The surface this nanobody covered was mostly helical, with a stretch rich in acidic side chains lying beside a more hydrophobic patch. It belonged to a histidine kinase/HSP90-like ATPase domain-containing protein from Eubacteriales, possibly just one domain of the full protein. Nothing was measured in a lab: every structure and outcome here was a computer prediction.

Target: MNRMSLTVPASDEWGLVVRTSLGAVGVMANLSLDVIDDLRSAVEEAFDLVTHQERLVEKVTLSCKIEDGLIHIILEAQRAPDAQACDLMDPEVAQLIIGTLVTEVKLEGDQCGIYTVKMSLPTGA

Starting nanobody: QVQLQESGGGLVQAGGSLRLSCAVSGIDFDRAFPYWYRQAPGKQRELVAIINYRGYALYADSAKGRFTISRDNTKNTVYLQMDNLKPEDTAVYYCNAYRRGREYWGQGTQVTVSS

Co-folded model of the target and the binder:
Amino acid sequence: MNRMSLTVPASDEWGLVVRTSLGAVGVMANLSLDVIDDLRSAVEEAFDLVTHQERLVEKVTLSCKIEDGLIHIILEAQRAPDAQACDLMDPEVAQLIIGTLVTEVKLEGDQCGIYTVKMSLPTGA
Amino acid sequence: QVQLQESGGGLVQAGGSLRLSCAVSGIDFDRAFPYWYRQAPGKQRELVAIINYRGYALYADSAKGRFTISRDNTKNTVYLQMDNLKPEDTAVYYCNAYRRGREYWGQGTQVTVSS
């Protein structure tokens, strides 16, 4: 019910659409402007994280739901079919940075990079 | 061109203090995430501290209670205050910044803690 999903091309200009959409969700969830700014920064970092991996990323899907006083956000990369060998980037700094902006963050990845970022934070009301 | 210039390293006796500074240019420092790594001889680099643009800081367990990261956005500078230094704190300390999925590294400054 309180859910939305948005799929965009994996490019910087479409990352703006993702950030702007979450700004609107933040308003709907009664977040303060400072918290909305932090949420947009976290999503900006997450979008860059999933799109700057070794496998080609074609699209990014943003999923949001509001449940039990929490906003749950998932950012997922749709990666091109590929059998390329990769070495995993160390996501430590990105995990810590996003974790300073939201209440909880979890990263899912493989040897080619991070393909899913899950985040949550409380609603304003 | 992003530039990170460290200063304040040197030799200090155990129990002493040092303050490292890092001037950052070429990125939007107000929205950047400065942090400090260190690397002791023969060891892997380890994160020491990171600070977000609101001043919210995270520390490695080895640094908690002894080190303080801070930032001055009017000077585009991040600091690491190191107190109660121990010989095991001897390392090259690297200033770093993260912005929009990119990490930028300084050249490093040597900190040596003698007994």
């Amino acid at each position: 019910m309180n859910r939305m999903s948005l799929t965009v091309p994996a490019s910087d200009e479409w990352g703006l659409v993702v950030r702007t959409s979450l700004g609107a969700v933040g308003v709907m969830a009664n977040l303060s402007l400072d918290v909305i700014d932090d949420l947009r920064s976290a999503v900006e970092e997450a979008f860059d994280l999933v799109t700057h991996q070794e496998r080609l990323v074609e699209k990014v899907t943003l999923s949001c739901k509001i449940e039990d006083g929490l906003i749950h956000i998932i950012l997922e990369a749709q990666r091109a079919p590929d059998a390329q060998a990769c070495d995993l980037m160390d996501p430590e700094v990105a995990q810590l940075i996003i974790g300073t902006l939201v209440t909880e963050v979890k990263l899912e990845g493989d040897q080619c990079g991070i393909y899913t970022v899950k985040m949550s934070l409380p609603t304003g009301a | 061109q992003v530039q990170l210039q460290e200063s304040g390293g040197g030799l200090v006796q155990a129990g002493g203090s040092l303050r490292l500074s890092c001037a950052v240019s070429g990125i939007d420092f107000d929205r950047a995430f400065p942090y400090w790594y260190r690397q002791a001889p023969g060891k892997q680099r380890e994160l020491v501290a990171i600070i977000n643009y609101r001043g919210y800081a995270l520390y490695a367990d080895s640094a908690k209670g002894r080190f303080t990261i801070s930032r001055d956005n009017t000077k585009n500078t991040v600091y690491l205050q190191m107190d109660n230094l121990k010989p095991e704190d001897t390392a090259v300390y690297y200033c770093n910044a993260y912005r929009r999925g990119r990490e930028y590294w300084g050249q490093g400054t040597q900190v040596t803690v003698s007994s």

Residues are numbered sequentially along each chain, not by an antibody scheme. Each candidate was built from and compared with the parent sequence, the best design up to that point.

## Candidate 1: Phe33Tyr/Leu58Pro

For Phe33Tyr/Leu58Pro, the model expected binding to rise. In CDR1, Phe33 had rested against the target's Ile97 and Leu101, and tyrosine kept both contacts while also reaching Glu45. In CDR2, proline retained Leu58's contact with target Thr100 but gave up Leu96.

Elsewhere, the binder's Arg31 switched its salt bridge from Asp37 to Glu44, and its Arg100 gained contacts with Asp12 and Asp48. A ring with a polar tip plausibly suited this border between greasy and acidic surface, though neither mutation could be credited alone. Both were carried forward.

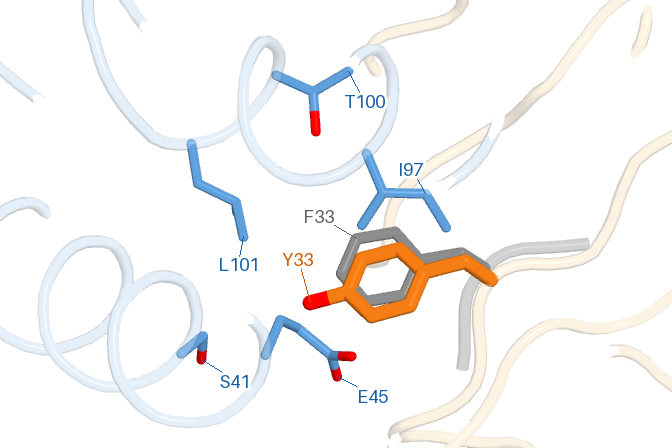
Phe33Tyr near target Glu45, Ile97 and Leu101, with the old side chain gray, the new one orange and target residues blue. These views use one predicted model apiece and draw its polar contacts as dashes; the description keeps to bonds found in a majority of the models.

## Candidate 2: Tyr33Val/Pro58Ser

Tyr33Val/Pro58Ser left the nanobody a much weaker predicted binder. The model could not place it reliably, so there were no new contacts to inspect. Valine may have been too short to span Glu45, Ile97 and Leu101 as the ring had, but serine also replaced the proline that touched Thr100.

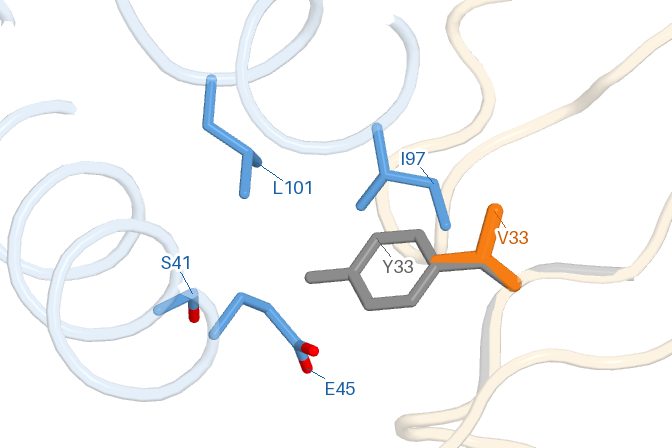
Tyr33Val, laid onto the parent's pose, near target Glu45, Ile97 and Leu101.

## Candidate 3: Tyr53Met

With Tyr53Met, computed binding deteriorated relative to the parent sequence. This CDR2 tyrosine had hydrogen-bonded to the target's Asp38 and Ser41 and leaned on Leu101. Methionine only grazed Ser41, and the binder's Arg54 lost its salt bridge to Asp37. The position seemed to want a side chain capable of polar contacts.

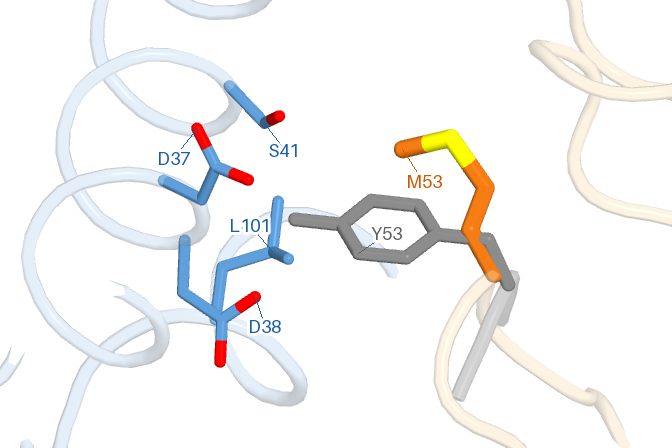
Tyr53Met beside target Asp38, Ser41 and Leu101.

## Candidate 4: Gly101Val

Predicted binding went up with Gly101Val. The CDR3 glycine had only brushed the target, whereas valine settled against Asp48, Leu49 and His52. Filling that space apparently outweighed two losses: the salt bridge from binder Arg54 to Asp37, and a backbone hydrogen bond from binder Arg100 to His52. Val101 joined the parent sequence.

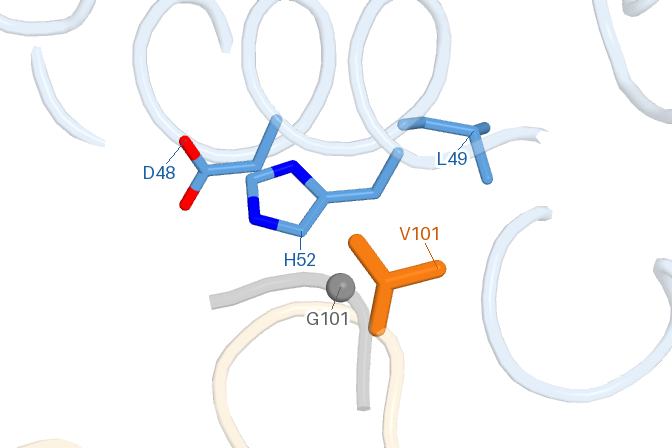
Gly101Val next to target Asp48, Leu49 and His52.

## Candidate 5: Tyr98Trp/Glu103Asp

Tyr98Trp/Glu103Asp made the modelled nanobody far less sticky toward the target. In CDR3, tryptophan kept the tyrosine's contacts with target Val93, Ala94 and Ile97 and added a hydrogen bond to Glu45. The shorter aspartate hardly reached Val93, which Glu103 had lain against. These modest changes did not explain so large a drop.

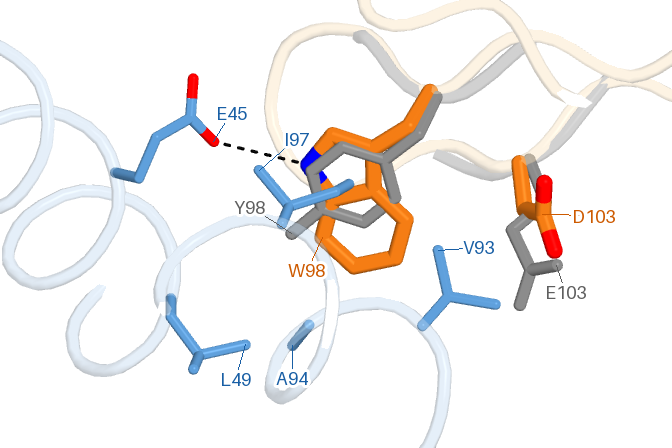
Tyr98Trp/Glu103Asp with target Glu45, Val93, Ala94 and Ile97.

## Candidate 6: Arg100Asn

For Arg100Asn, the model expected binding to fall sharply. The CDR3 arginine had formed salt bridges with the target's Asp12 and Asp48, while asparagine found no lasting partner. It probably lacked both the reach and the charge to engage those carboxylates.

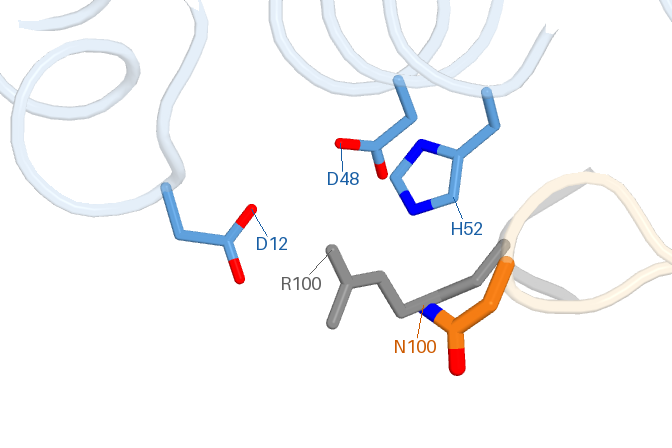
Arg100Asn near target Asp12, Asp48 and His52.

## Candidate 7: Arg54Glu

Arg54Glu produced a far weaker binder in the prediction. In CDR2, Arg54 had paired with the target's Asp34 and Asp38 and hydrogen-bonded to the Asp34 backbone. Glutamate lost all of this and put a negative charge near Asp38, likely turning attraction into repulsion. The hydrogen bond from framework Tyr37 to target Glu92 also vanished.

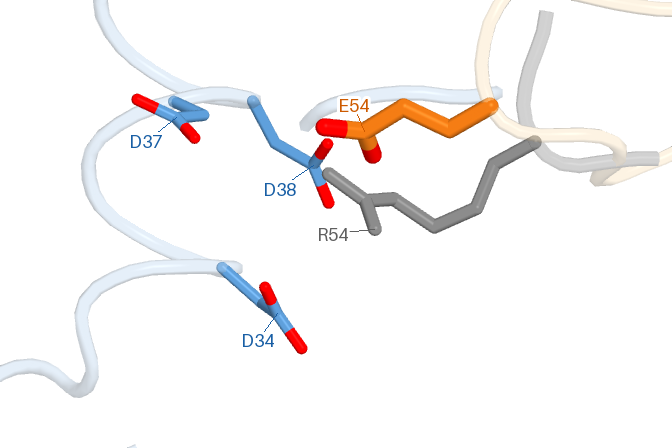
Arg54Glu facing target Asp34, Asp37 and Asp38.

## Candidate 8: Tyr33Lys

Under Tyr33Lys, computed binding dropped far below that of the parent sequence. Tyrosine had lain against target Glu45 and Ile97, and the lysine variant had no trustworthy pose. A positive charge might have looked attractive beside Glu45, but the result suggested that the ring's broad packing surface mattered more.

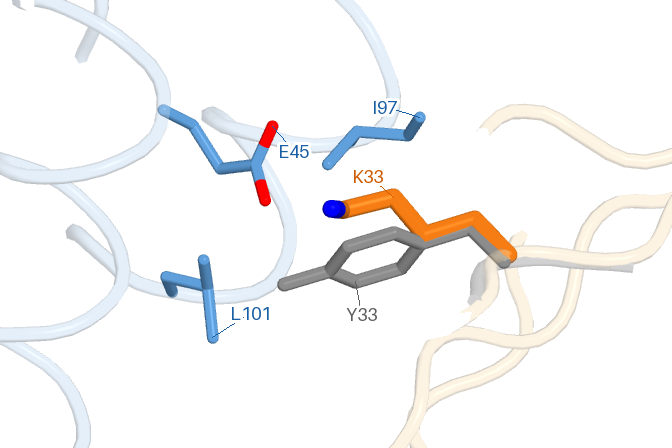
Tyr33Lys, laid onto the parent's pose, near target Glu45, Ile97 and Leu101.

## Candidate 9: Tyr53Arg/Arg54Ile

Predicted binding went down steeply with Tyr53Arg/Arg54Ile. Arg53 kept the tyrosine's hydrogen bond to target Ser41 and traded its Asp38 and Leu101 contacts for a salt bridge to Glu44. Ile54 scarcely touched Asp38, leaving both of the old arginine's salt bridges broken. The binder's Asn52 also loosened its hold on Thr100. Losing the charge at 54 was a plausible cause, though this pair alone could not establish it.

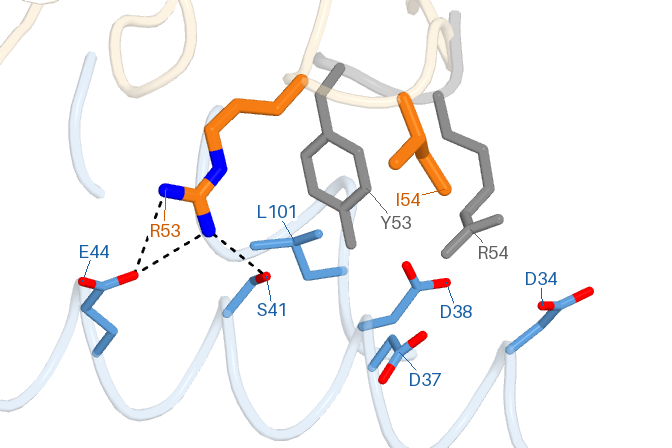
Tyr53Arg/Arg54Ile among target Asp34, Asp38, Ser41 and Glu44.

## Candidate 10: Asn52Leu

Asn52Leu left the modelled nanobody about as sticky as before. The CDR2 asparagine had hydrogen-bonded to target Thr100, including its backbone, while leucine simply packed against Thr100 and Ile97.

Its neighbours in the binder adjusted. Tyr53 left its Asp38 and Ser41 hydrogen bonds for Glu45 and Ile97, Tyr33 gained a hydrogen bond to Glu45, and Ile50 lost Ile97. The gains and losses seemed to cancel, and the parent sequence kept Asn52.

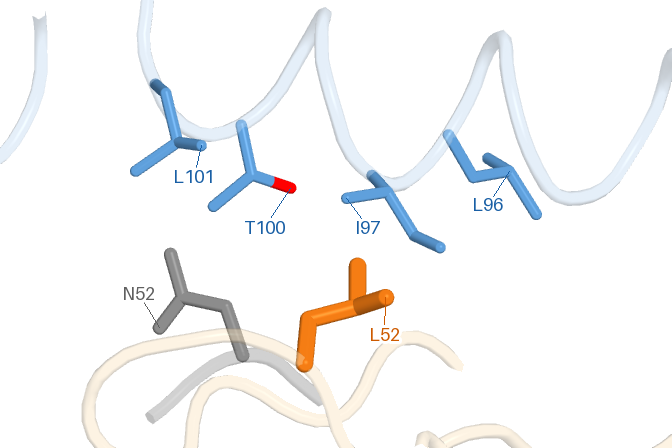
Asn52Leu alongside target Ile97 and Thr100.

## Candidate 11: Tyr98Val/Arg100Gln

For Tyr98Val/Arg100Gln, the model expected a large fall in binding. It found no dependable pose once CDR3 had lost both the ring covering target Val93, Ala94 and Ile97 and the charge pairing with Asp12 and Asp48. Given candidate 6, losing the arginine might have been enough, so valine's share remained unknown.

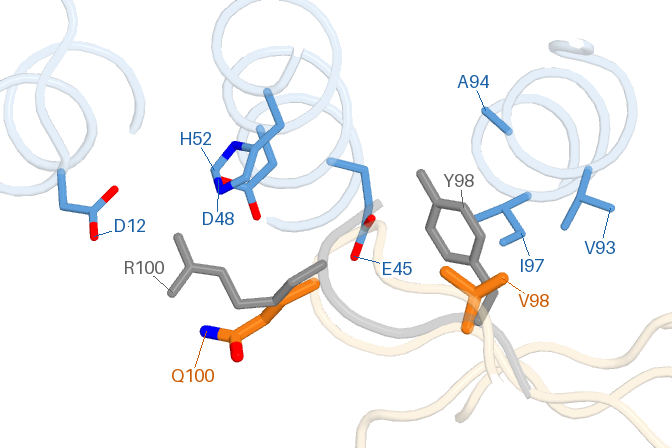
Tyr98Val/Arg100Gln, laid onto the parent's pose, near target Asp12, Asp48, Val93 and Ile97.

## Candidate 12: Tyr33Ile/Tyr53Gln

Tyr33Ile/Tyr53Gln gave a much poorer predicted binder. Ile33 kept the contact with target Ile97 but not Glu45, and Gln53 retained only the hydrogen bond to Ser41. The binder's Asn52 and Tyr37 lost their hydrogen bonds to Thr100 and Glu92, although its Arg100 gained one to His52. Both smaller side chains touched less of the target, and their effects could not be separated.

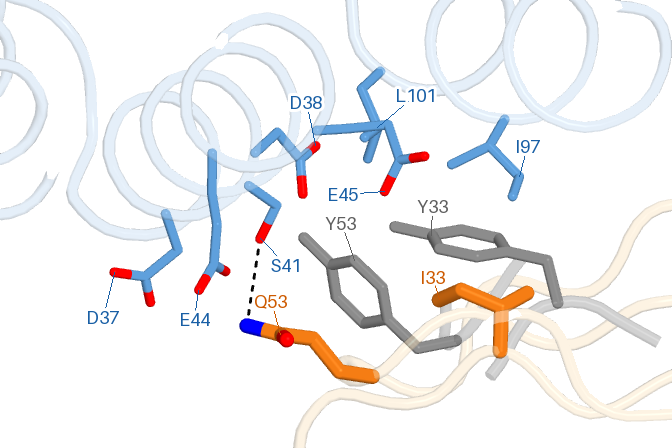
Tyr33Ile/Tyr53Gln near target Asp38, Ser41, Glu45 and Ile97.

## Candidate 13: Tyr53Arg

With Tyr53Arg, computed binding improved over the parent sequence. Arginine gave up the tyrosine's contacts with target Asp38, Ser41 and Leu101 for salt bridges to Glu44 and Glu45, which probably suited this acidic stretch better. The binder's Tyr33 and Arg100 gained hydrogen bonds to Glu45 and His52 respectively, while its Arg54 lost the one to the Asp34 backbone.

Arg53 was carried forward. Candidate 9 differed from this design only by Arg54Ile, which pinned that earlier drop on replacing Arg54.

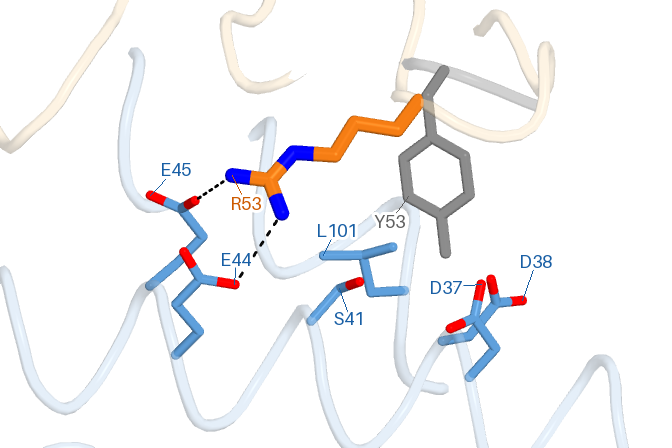
Tyr53Arg with target Asp38, Ser41, Glu44 and Glu45.

## Candidate 14: Tyr56Gly

Predicted binding roughly stayed put with Tyr56Gly. The CDR2 ring had touched target Thr100, and glycine made no steady contact. The binder also lost Asn52's hydrogen bond to the Thr100 backbone and Arg100's packing against Asp48. The ring appeared dispensable, but removing it offered no clear gain, so it stayed.

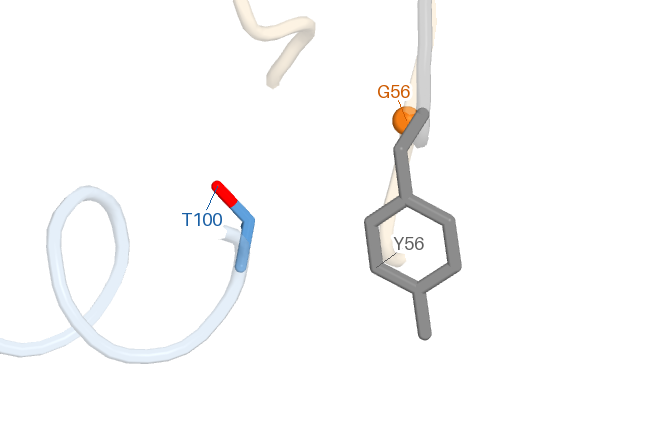
Tyr56Gly beside target Thr100.

## Candidate 15: Asp30Ser

Asp30Ser made the nanobody neither clearly more nor less sticky in the model. Neither side chain at this CDR1 position held on to the target, though the binder's Tyr33 regained contact with Leu101. Removing a negative charge seemed to matter little away from the contact surface, and the parent sequence was unchanged.

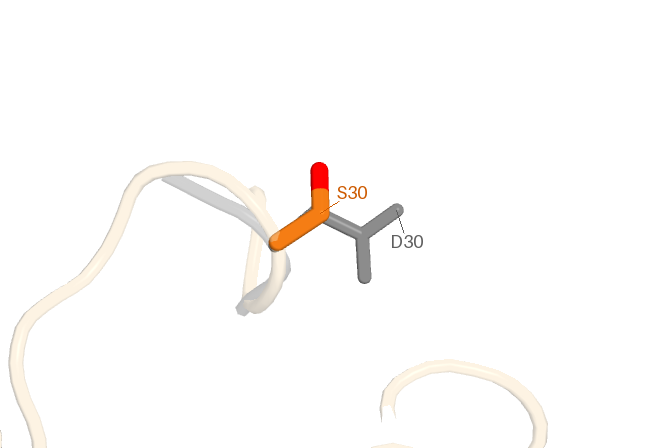
Asp30Ser, with no target residue close enough to be drawn.

## Candidate 16: Arg100Gly

For Arg100Gly, the model expected binding to plunge. Glycine removed the side chain that had paired with target Asp12 and Asp48, and no credible pose emerged. As with asparagine, the missing salt bridges were the likeliest cause.

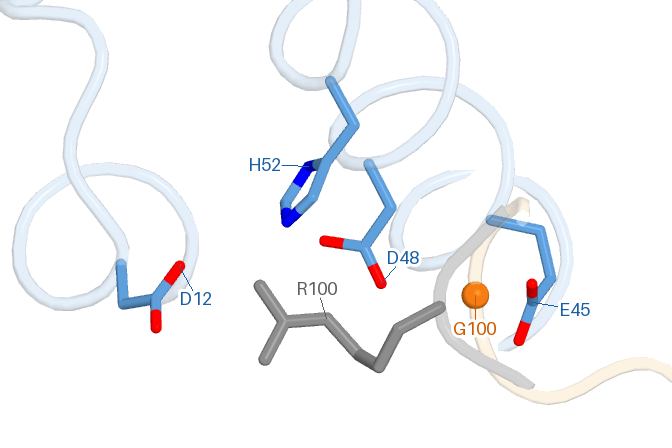
Arg100Gly, laid onto the parent's pose, near target Asp12, Asp48 and His52.

## What this target wants

The best design overall was candidate 13, carrying Phe33Tyr/Tyr53Arg/Leu58Pro/Gly101Val. Its interface was modelled with confidence, and its predicted binding was far better than that of the starting nanobody.

Final nanobody: QVQLQESGGGLVQAGGSLRLSCAVSGIDFDRAYPYWYRQAPGKQRELVAIINRRGYAPYADSAKGRFTISRDNTKNTVYLQMDNLKPEDTAVYYCNAYRRVREYWGQGTQVTVSS

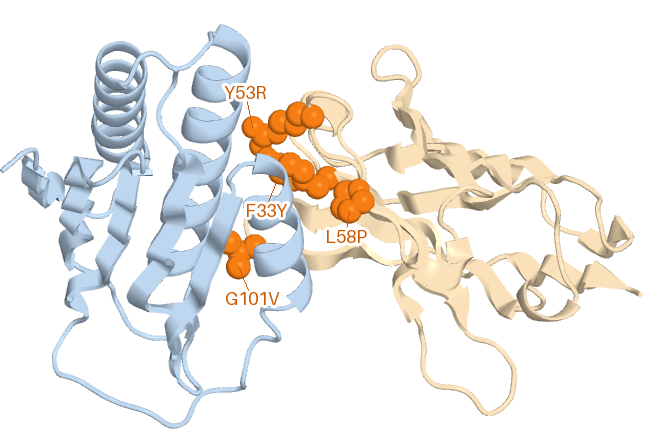
The final complex, with the target pale blue, the binder pale orange and the side chains that differ from the start as orange spheres.

The predictions favored long, positive side chains facing the target's acidic stretch: binder Arg54 by Asp34 and Asp38, Arg53 at Glu44 and Glu45, and Arg100 at Asp12 and Asp48. The binder's Arg31 also paired with Glu44, but was never varied.

They favored packing elsewhere, with binder Tyr33 spanning Glu45 and Ile97 and a compact, hydrophobic Val101 against Asp48, Leu49 and His52. Tyr98 covered the target's Val93, Ala94 and Ile97, although it was only ever changed alongside another residue, as was position 58. Binder positions 30, 52 and 56 each tolerated the one substitution tried.

The changes to avoid, according to the model, were a neutral residue at binder position 100, an acidic or hydrophobic one at 54, methionine at 53 and lysine at 33. Every candidate without an aromatic ring at 33 fared much worse, so even on this acidic target, positive charge was favored only in the right places.